Variants of an antibody Fv modelled against a 2Fe-2S ferredoxin-type domain

The starting design is an antibody Fv that sits on a largely loop-built surface of its target, a 2Fe-2S ferredoxin-type domain-containing protein. All structures and binding outcomes described here come from computational prediction, not from measurement. Residues are numbered sequentially along each chain, not by an antibody numbering scheme.

Target sequence: MASHKVTLRLSQGIQVPFHSELHSCLLEALEDSRIPAEYQCREGYCGSCRVTLLKGKVGYKQHPLAFIQQGEILPCCCHPLSDIEIA

Starting design: VH: EVQLVQSGAEVKKPGDSLKISCKGSGYTFTKYDIGWVRQKPGKGLEWMGIIDTKEDETRYSPSSLGQVSISVDKSISTAYLQWSSLKASDTAMYYCARDAYDGGVTYVAPGFDYWGQGTLVTVSS VL: QSVLTQPPSVSAAPGQKVTISCSGSNSNELIELFSWYQQLPETAPKLLIYESNKRPSGIPDRFSGSKSGTSATLGITGLQTGDEADYYCGTIDVKQESHVFGTGTKVTVL

Predicted complex (target, then binder):
């Protein structure tokens, strides 16, 4: 069971917990902490949930179909593998 | 030329301490994680753990947690695998390997693109 | 505990094709992206396939990879005596935050 801190740079550095036993992806952790997040498909093919990863690492169980530029992640389908910071 | 050069073979007794090394060259050492992989005689590859060489953060397999220590000295581009008290069951070939995906801000994918030559550790009475 | 199961051995005559399966266990926390390694006798492993189907520079195109869900397949066409080695698949378990190697397959050239 893994727990990580998610730091929201654009929300004054508020930290949100991610717990692998509770959250199947980053978006679920954000939703549990009532952080507004944009999404449409929740499966990584549209890219609407796209945010910038400033620090740390994430993994994808299924590689997303949406185009991802360097430094971007899709909270709707990614899994933090360390403490992360997003913007 | 990316190279990972490991320290030489070791013959030890149960209870001995040991620290083996893996020196990286030909690339920016702190940009890539270093993993350690064990291969017991006649057996397959077993991932032991990995170190983020930039942040000095480690992850261990369940079987390695509390059994070994992984560390890095960034000033000499060297990763280490260390036992405080060896057991006969620690007899194995030990490889270091570079994660193919840099340790910066990115997603993680499987792949070790460069491997050390291996360090044979023999633990016997 | 995530396990990547491979057949213990496969064999074929020179010039033939072999395939090696790599199947994820019921844990289902594995990344659906795979690497493959070749370990020639008494040598370190070498990266053969990354991102399930891509070859590093220097790996001939008779080595190929594919995937379906948490399962992967390595194909070797035009089998040569120099291909006699152990082959391992690899992936990552996102819940355990661990790299996982397959159980290994010995390829024998008859």

Heavy-chain CDR-H3 lies along the target from Leu53 to His63, with the backbones of its Thr106 and Val108 hydrogen bonded to target Val58. Heavy-chain Asp33 and Asp52 form salt bridges with target Lys57, which also has the like charge of heavy-chain Arg59 nearby. Light-chain CDR-L1 meets target Lys61 and Gln62, while CDR-L3 reaches His4, Ser20, Lys61, His79 and Leu81. Each variant is built from, and compared with, the best design so far, called the parent.

Variant 1. The edits are heavy-chain D33E and V108Y. Asp33, in CDR-H1, pairs with target Lys57; Val108 rests against target Lys57 and Leu81 and shares a backbone hydrogen bond with Val58. Predicted binding after these edits is greatly improved, and the variant becomes the parent. Glu33 keeps the salt bridge, and Tyr108 keeps the Val58 bond and the Leu81 contact. Heavy-chain Tyr101 now lies against target Lys57 and the light-chain Lys95 backbone bonds to target Ser20, while heavy-chain Asp52 leaves Lys57 and light-chain Glu32 leaves Gln62. A longer acid may reach the lysine more easily, and a ring may cover the leucine better, but the two effects cannot be separated.

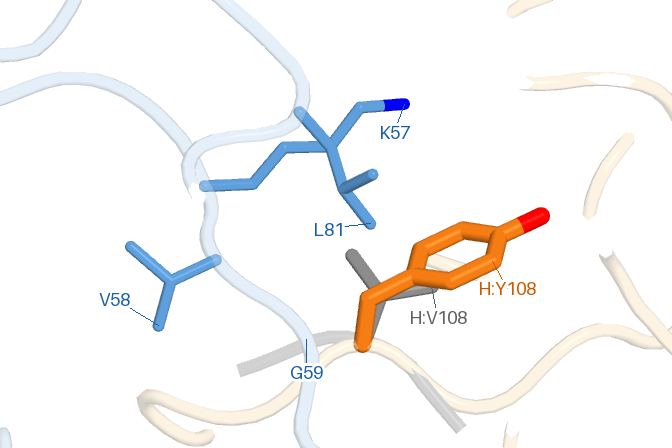
Heavy-chain V108Y beside target Lys57, Val58, Gly59 and Leu81, with the old side chain gray, the new one orange and target residues blue. Dashes in these pictures mark polar contacts in a single prediction; a bond that most other predictions lack is treated as absent in the text.

Variant 2. The edits are heavy-chain Y101G and G104A, both in CDR-H3. Tyr101 lies against target Lys57, and Gly104 has no consistent contact. The predicted outcome is a large loss of binding, so the parent is kept. The variant cannot be placed reliably on the target. Removing the ring may uncover the lysine's hydrocarbon stem, and moving a glycine within the loop may alter its shape; either could be responsible.

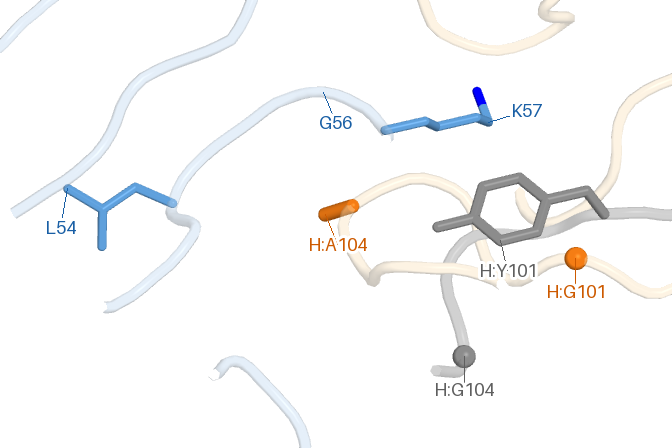
Heavy-chain Y101G and G104A, with target Leu54, Gly56 and Lys57.

Variant 3. Heavy-chain Y101K is combined with light-chain E29D. Tyr101 contacts target Lys57, and Glu29, in CDR-L1, forms a salt bridge with target Lys61. With these edits, binding is expected to fall sharply, and neither is retained. No dependable arrangement of the complex emerges. Plausibly, the new lysine repels Lys57, or the shorter aspartate struggles to reach Lys61.

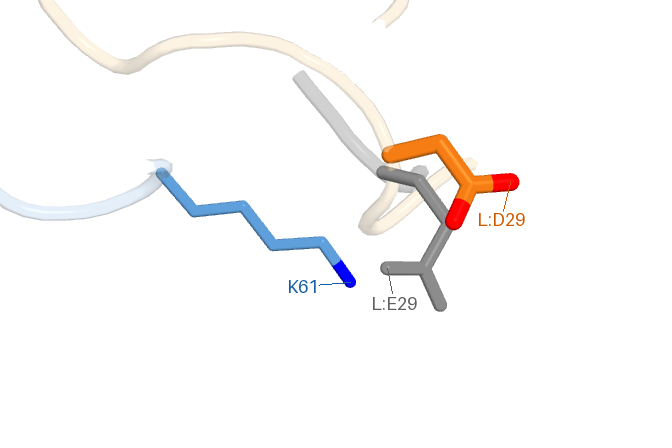
Light-chain E29D, with target Lys61.

Variant 4. The edits are light-chain V94L and K95M, in CDR-L3. Val94 nestles against target Lys61, His79 and Leu81; Lys95 touches target Met1 and Ser20, bonding to the latter through its backbone. Modelled binding after the pair is much reduced, and the parent stands. Leu94 gains a backbone bond to His79 but loses Leu81, and Met95 retains only the bond to Ser20. Heavy-chain Glu55 gains a salt bridge with target Lys55, while heavy-chain Thr106 loses its bond to the target Glu72 backbone. The new polar contacts apparently do not make up for the poorer fit.

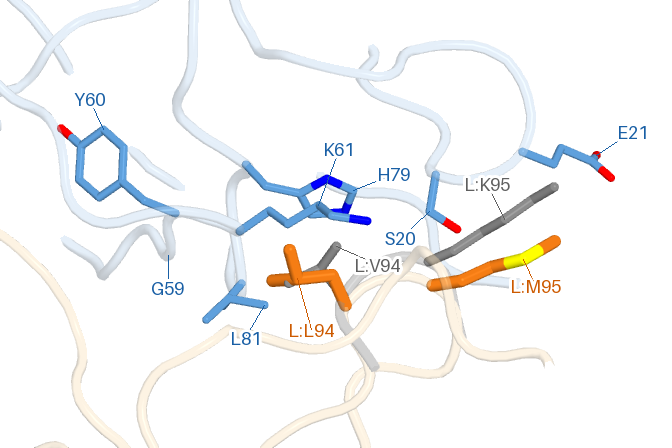
Light-chain V94L and K95M, with target Ser20, Lys61, His79, Leu81 and their neighbours.

Variant 5. The single edit is heavy-chain Y107V, at a CDR-H3 residue that lies against target Tyr60 and His63. The computed outcome is a large loss of binding, and the edit is set aside. Val107 touches the same residues, and heavy-chain Glu55 gains a salt bridge with target Lys55, so the contacts do not explain the loss. In this parent, valine may leave space beside the target's rings unfilled.

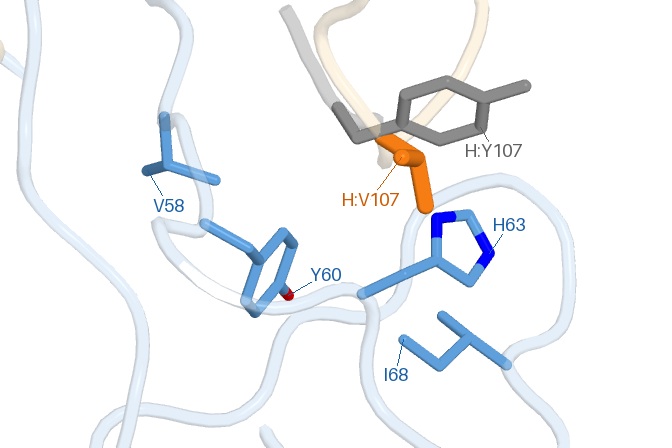
Heavy-chain Y107V, with target Val58, Tyr60, His63 and Ile68.

Variant 6. Heavy-chain Y108W accompanies light-chain E32Q. Tyr108 contacts target Leu81 and bonds to the Val58 backbone; Glu32 lies along target Lys61, with a hydrogen bond between their backbones. If both edits are applied, predicted binding drops steeply, so the parent remains. The position of the Fv becomes uncertain. Tryptophan may be too bulky beside Leu81, or the neutral glutamine may give up attraction to Lys61.

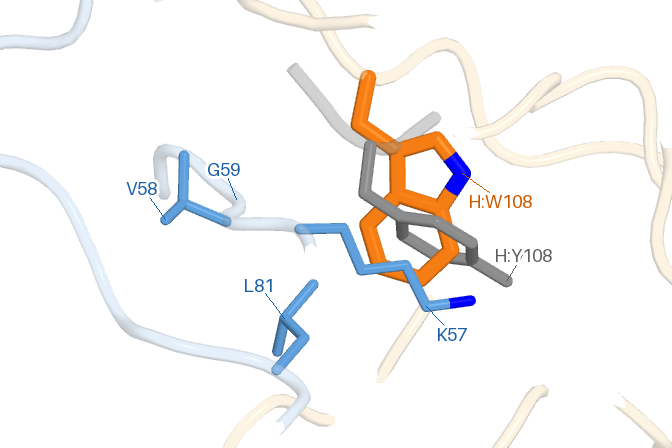
Heavy-chain Y108W, with target Lys57, Val58, Gly59 and Leu81.

Variant 7. Heavy-chain Y107F removes only the hydroxyl from the ring that meets target Tyr60 and His63. Binding after this edit is predicted to be much weaker, and it is not carried forward. Phe107 keeps both partners, and heavy-chain Thr106 trades its packing against target Gly71 for a hydrogen bond to that residue's backbone. These small changes offer no clear explanation, although a polar group near His63 may be useful.

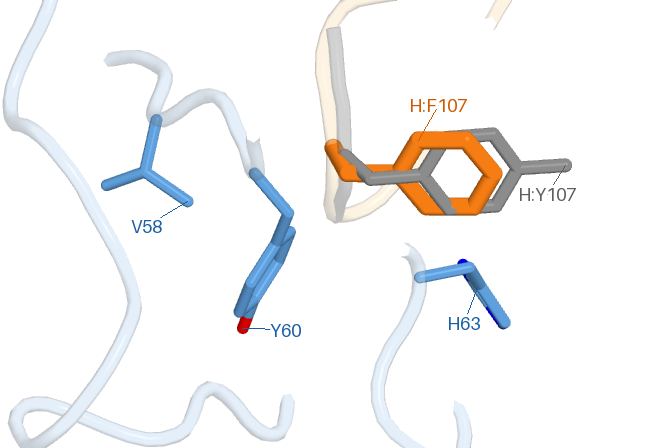
Heavy-chain Y107F, with target Val58, Tyr60 and His63.

Variant 8. Heavy-chain Y108L replaces the tyrosine that sits against target Leu81 and bonds to the Val58 backbone. The predicted result is a large loss of binding, leaving the parent in place. The complex has no well-defined geometry. Because the edit is made alone, it suggests that hydrophobicity is insufficient here, and that tyrosine's flat ring or hydroxyl matters.

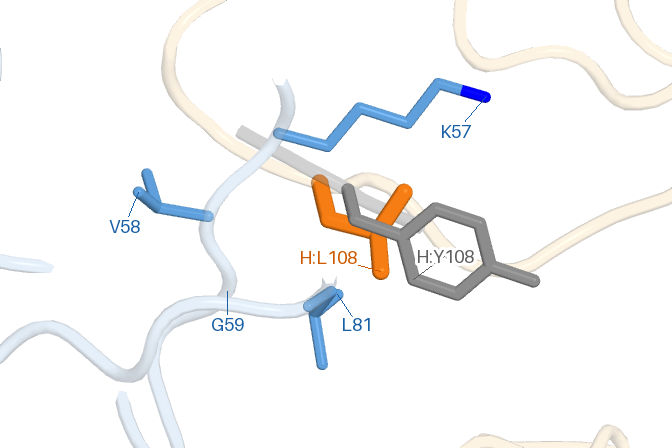
Heavy-chain Y108L, with target Lys57, Val58, Gly59 and Leu81.

Variant 9. The edits are light-chain E32G and K95S. Glu32 runs alongside target Lys61 in a backbone pairing, and Lys95 contacts target Met1 and Ser20. With both applied, modelled binding goes down markedly, and they are discarded. No trustworthy placement is obtained. Backbone bonds remain possible in principle, but the long side chains may supply packing that holds the loops in position.

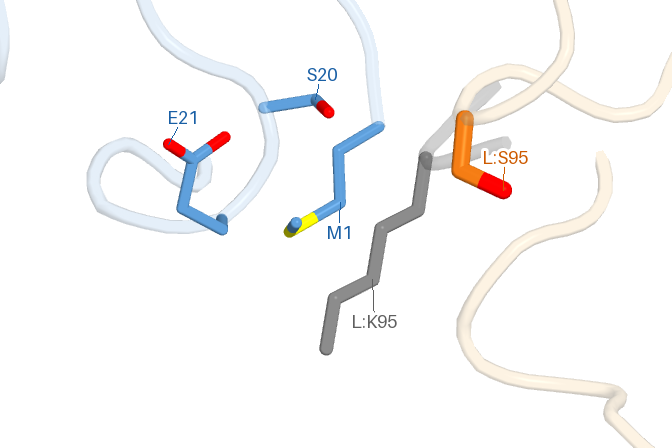
Light-chain K95S, with target Met1, Ser20 and Glu21.

Variant 10. Heavy-chain E33D is paired with heavy-chain Y108D. Glu33 forms a salt bridge with target Lys57, and Tyr108 meets target Val58 and Leu81. Computed binding after these edits is far lower, and the parent is unchanged. The Fv finds no settled position. Aspartate at 33 reaches Lys57 in the starting design, so a charge against the nonpolar Leu81 is the likelier cause, though it is not tested alone.

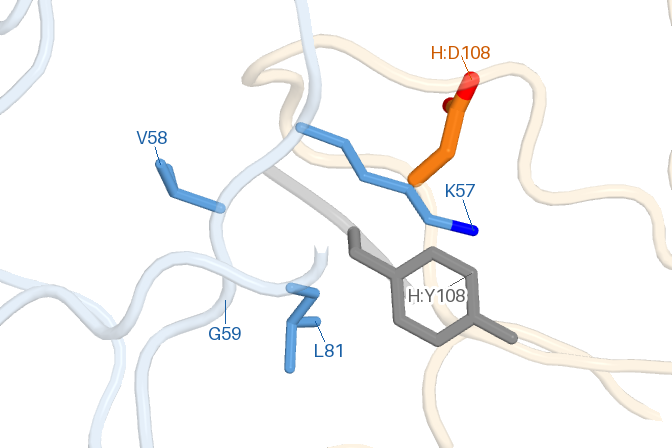
Heavy-chain Y108D, overlaid on the parent's pose, with target Lys57, Val58, Gly59 and Leu81.

Variant 11. Heavy-chain T106I alters a CDR-H3 residue that touches target Gly71 and hydrogen bonds to the Glu72 backbone. The expected outcome is a large loss of binding, so threonine stays. The variant cannot be docked with confidence. Isoleucine is also branched, but it is larger and has no hydroxyl, which probably suits this exposed stretch of target backbone poorly.

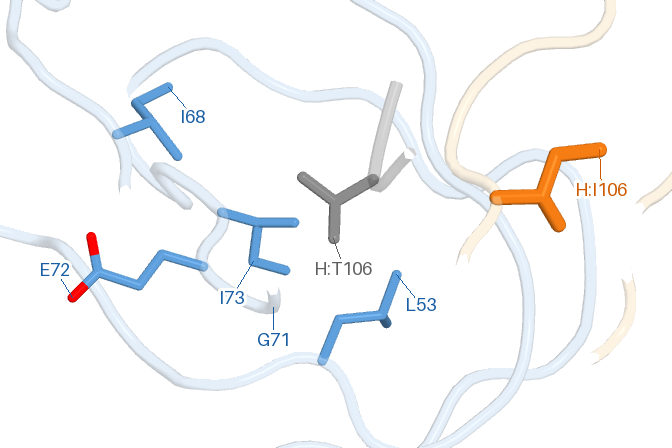
Heavy-chain T106I, overlaid on the parent's pose, with target Leu53, Ile68, Gly71, Glu72 and Ile73.

Variant 12. The edits are heavy-chain R59Y and light-chain I31A. Arg59, in CDR-H2, only grazes target Leu81; Ile31, in CDR-L1, brushes target Gly59, Tyr60, Lys61 and Leu81. If these edits are made, binding is predicted to fall a long way, and the parent is retained. The binding mode is unresolved. Such light contacts hardly account for the loss, but either residue may support the surrounding loops.

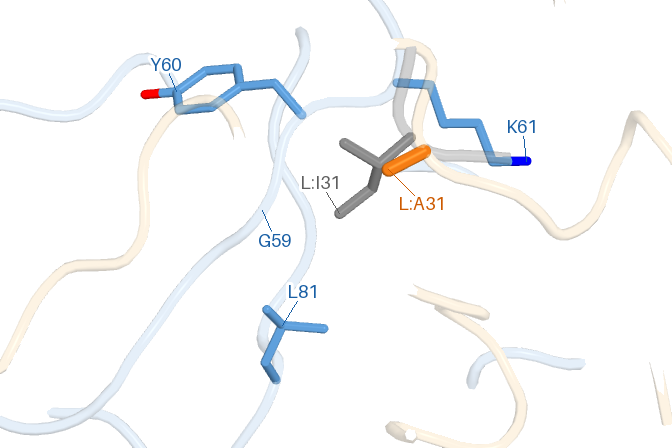
Light-chain I31A, with target Gly59, Tyr60, Lys61 and Leu81.

Variant 13. Heavy-chain G104Q comes with heavy-chain Y108V, a return to the starting residue. Gly104 has no lasting target contact, while Tyr108 meets target Val58 and Leu81. Predicted binding after the pair is greatly reduced, and neither edit is kept. Gln104 just reaches target Gln70, and Val108 recovers its original contacts with Lys57, Val58 and Leu81. The result fits a preference for tyrosine at 108, but losing a flexible glycine could also be responsible.

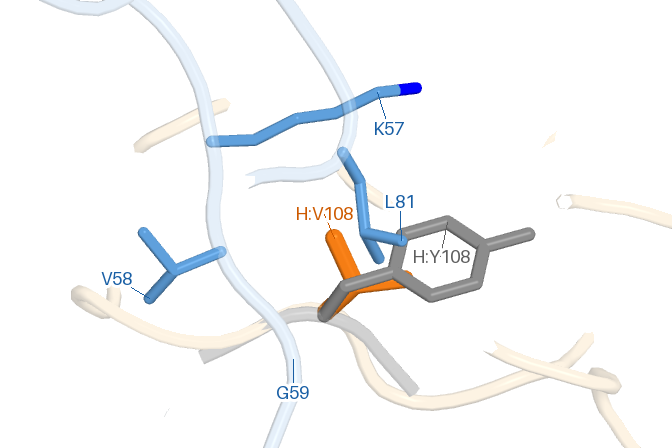
Heavy-chain Y108V, with target Lys57, Val58, Gly59 and Leu81.

Variant 14. Light-chain E97S shortens a CDR-L3 residue that touches target Ala2, His4 and Leu81 and hydrogen bonds to His4. The predicted outcome is a clear gain in binding, and this variant becomes the parent. Ser97 keeps the His4 bond and the Leu81 contact. On the heavy chain, Glu33 and Glu55 settle against target Lys57 and Lys55, respectively, and Arg59 bonds to the Leu81 backbone, although Tyr108 loses its backbone bond to Val58. A small, neutral side chain probably satisfies the histidine without crowding the site or placing a charge beside the leucine.

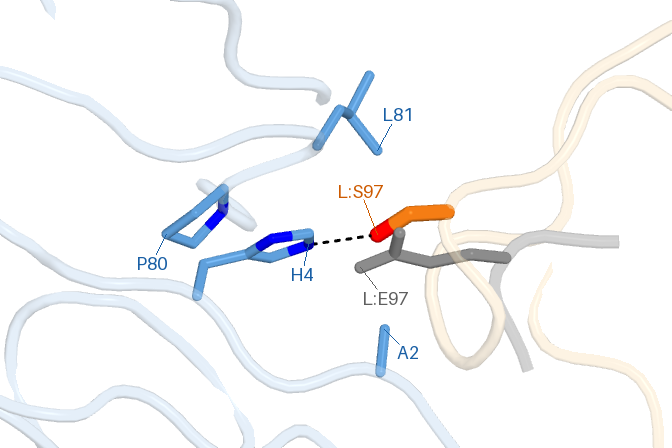
Light-chain E97S, with target Ala2, His4, Pro80 and Leu81.

Variant 15. Heavy-chain Y107V is combined with light-chain L33Y. In this parent, Tyr107 lies against target Tyr60, His63 and Pro64, while Leu33, in CDR-L1, has no regular contact. With both edits applied, predicted binding clearly goes up, and both are carried forward. Val107 keeps Tyr60 and His63, and Tyr33 hydrogen bonds to His63. Light-chain Glu32 moves from target Lys61 to the backbones of Tyr60 and His63, light-chain Ile31 closes on target Gly59, and heavy-chain Asp99 loses a salt bridge with Lys57. Since Y107V alone is unfavourable in variant 5, the valine may make room for the new tyrosine to serve His63. However, L33Y is never tested alone, and this parent also carries E97S.

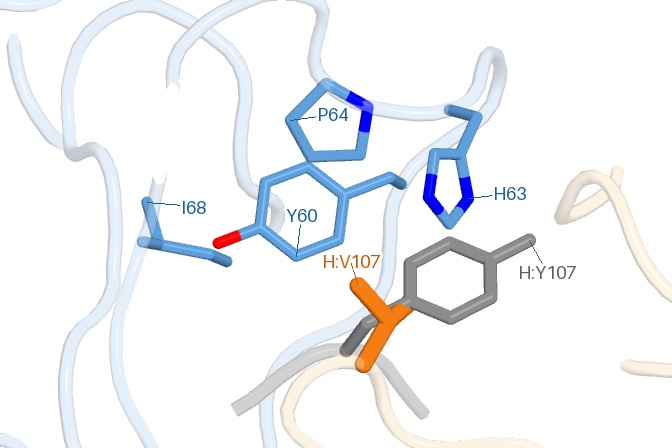
Heavy-chain Y107V, with target Tyr60, His63, Pro64 and Ile68.

Variant 15 is the best design overall, carrying heavy-chain D33E, Y107V and V108Y and light-chain L33Y and E97S. Its interface is modelled with confidence, and it is predicted to bind far better than the starting design.

Final design: VH: EVQLVQSGAEVKKPGDSLKISCKGSGYTFTKYEIGWVRQKPGKGLEWMGIIDTKEDETRYSPSSLGQVSISVDKSISTAYLQWSSLKASDTAMYYCARDAYDGGVTVYAPGFDYWGQGTLVTVSS VL: QSVLTQPPSVSAAPGQKVTISCSGSNSNELIEYFSWYQQLPETAPKLLIYESNKRPSGIPDRFSGSKSGTSATLGITGLQTGDEADYYCGTIDVKQSSHVFGTGTKVTVL

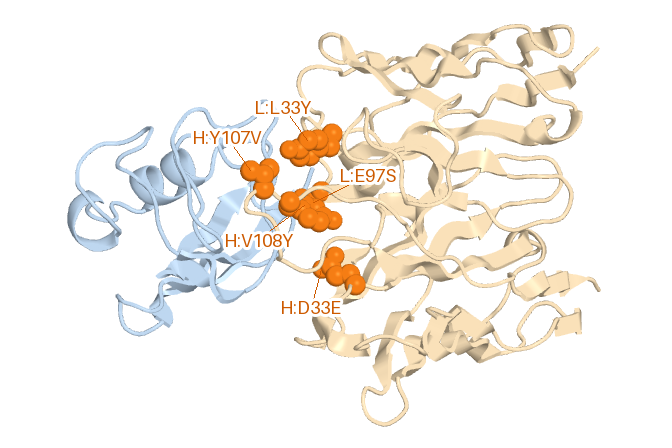
The final complex, with the target pale blue, the binder pale orange and side chains that differ from the start as orange spheres.

The predictions favour a binder that meets the target's lysines with acids: heavy-chain Glu33 at Lys57, heavy-chain Glu55 at Lys55 and light-chain Glu29 at Lys61, with heavy-chain Tyr101 also covering Lys57. Around target Leu81, they favour tyrosine at heavy-chain 108, the compact light-chain Val94, and a small, neutral hydrogen-bonding residue at light-chain 97 that also serves His4. Target Tyr60 and His63 appear to want nonpolar packing with a polar partner nearby, finally supplied by heavy-chain Val107 with light-chain Tyr33 and Glu32. A small polar residue is preferred at heavy-chain 106, near target Gln69 to Glu72.

The clearest edits to avoid, on these predictions, are isoleucine at heavy-chain 106, leucine at 108, and phenylalanine or valine at 107 without accompanying changes. With less certainty, because they come only in pairs, the results also disfavour tryptophan or a charge at heavy-chain 108, replacing heavy-chain Tyr101 or Gly104, and replacing light-chain Glu32 or Lys95.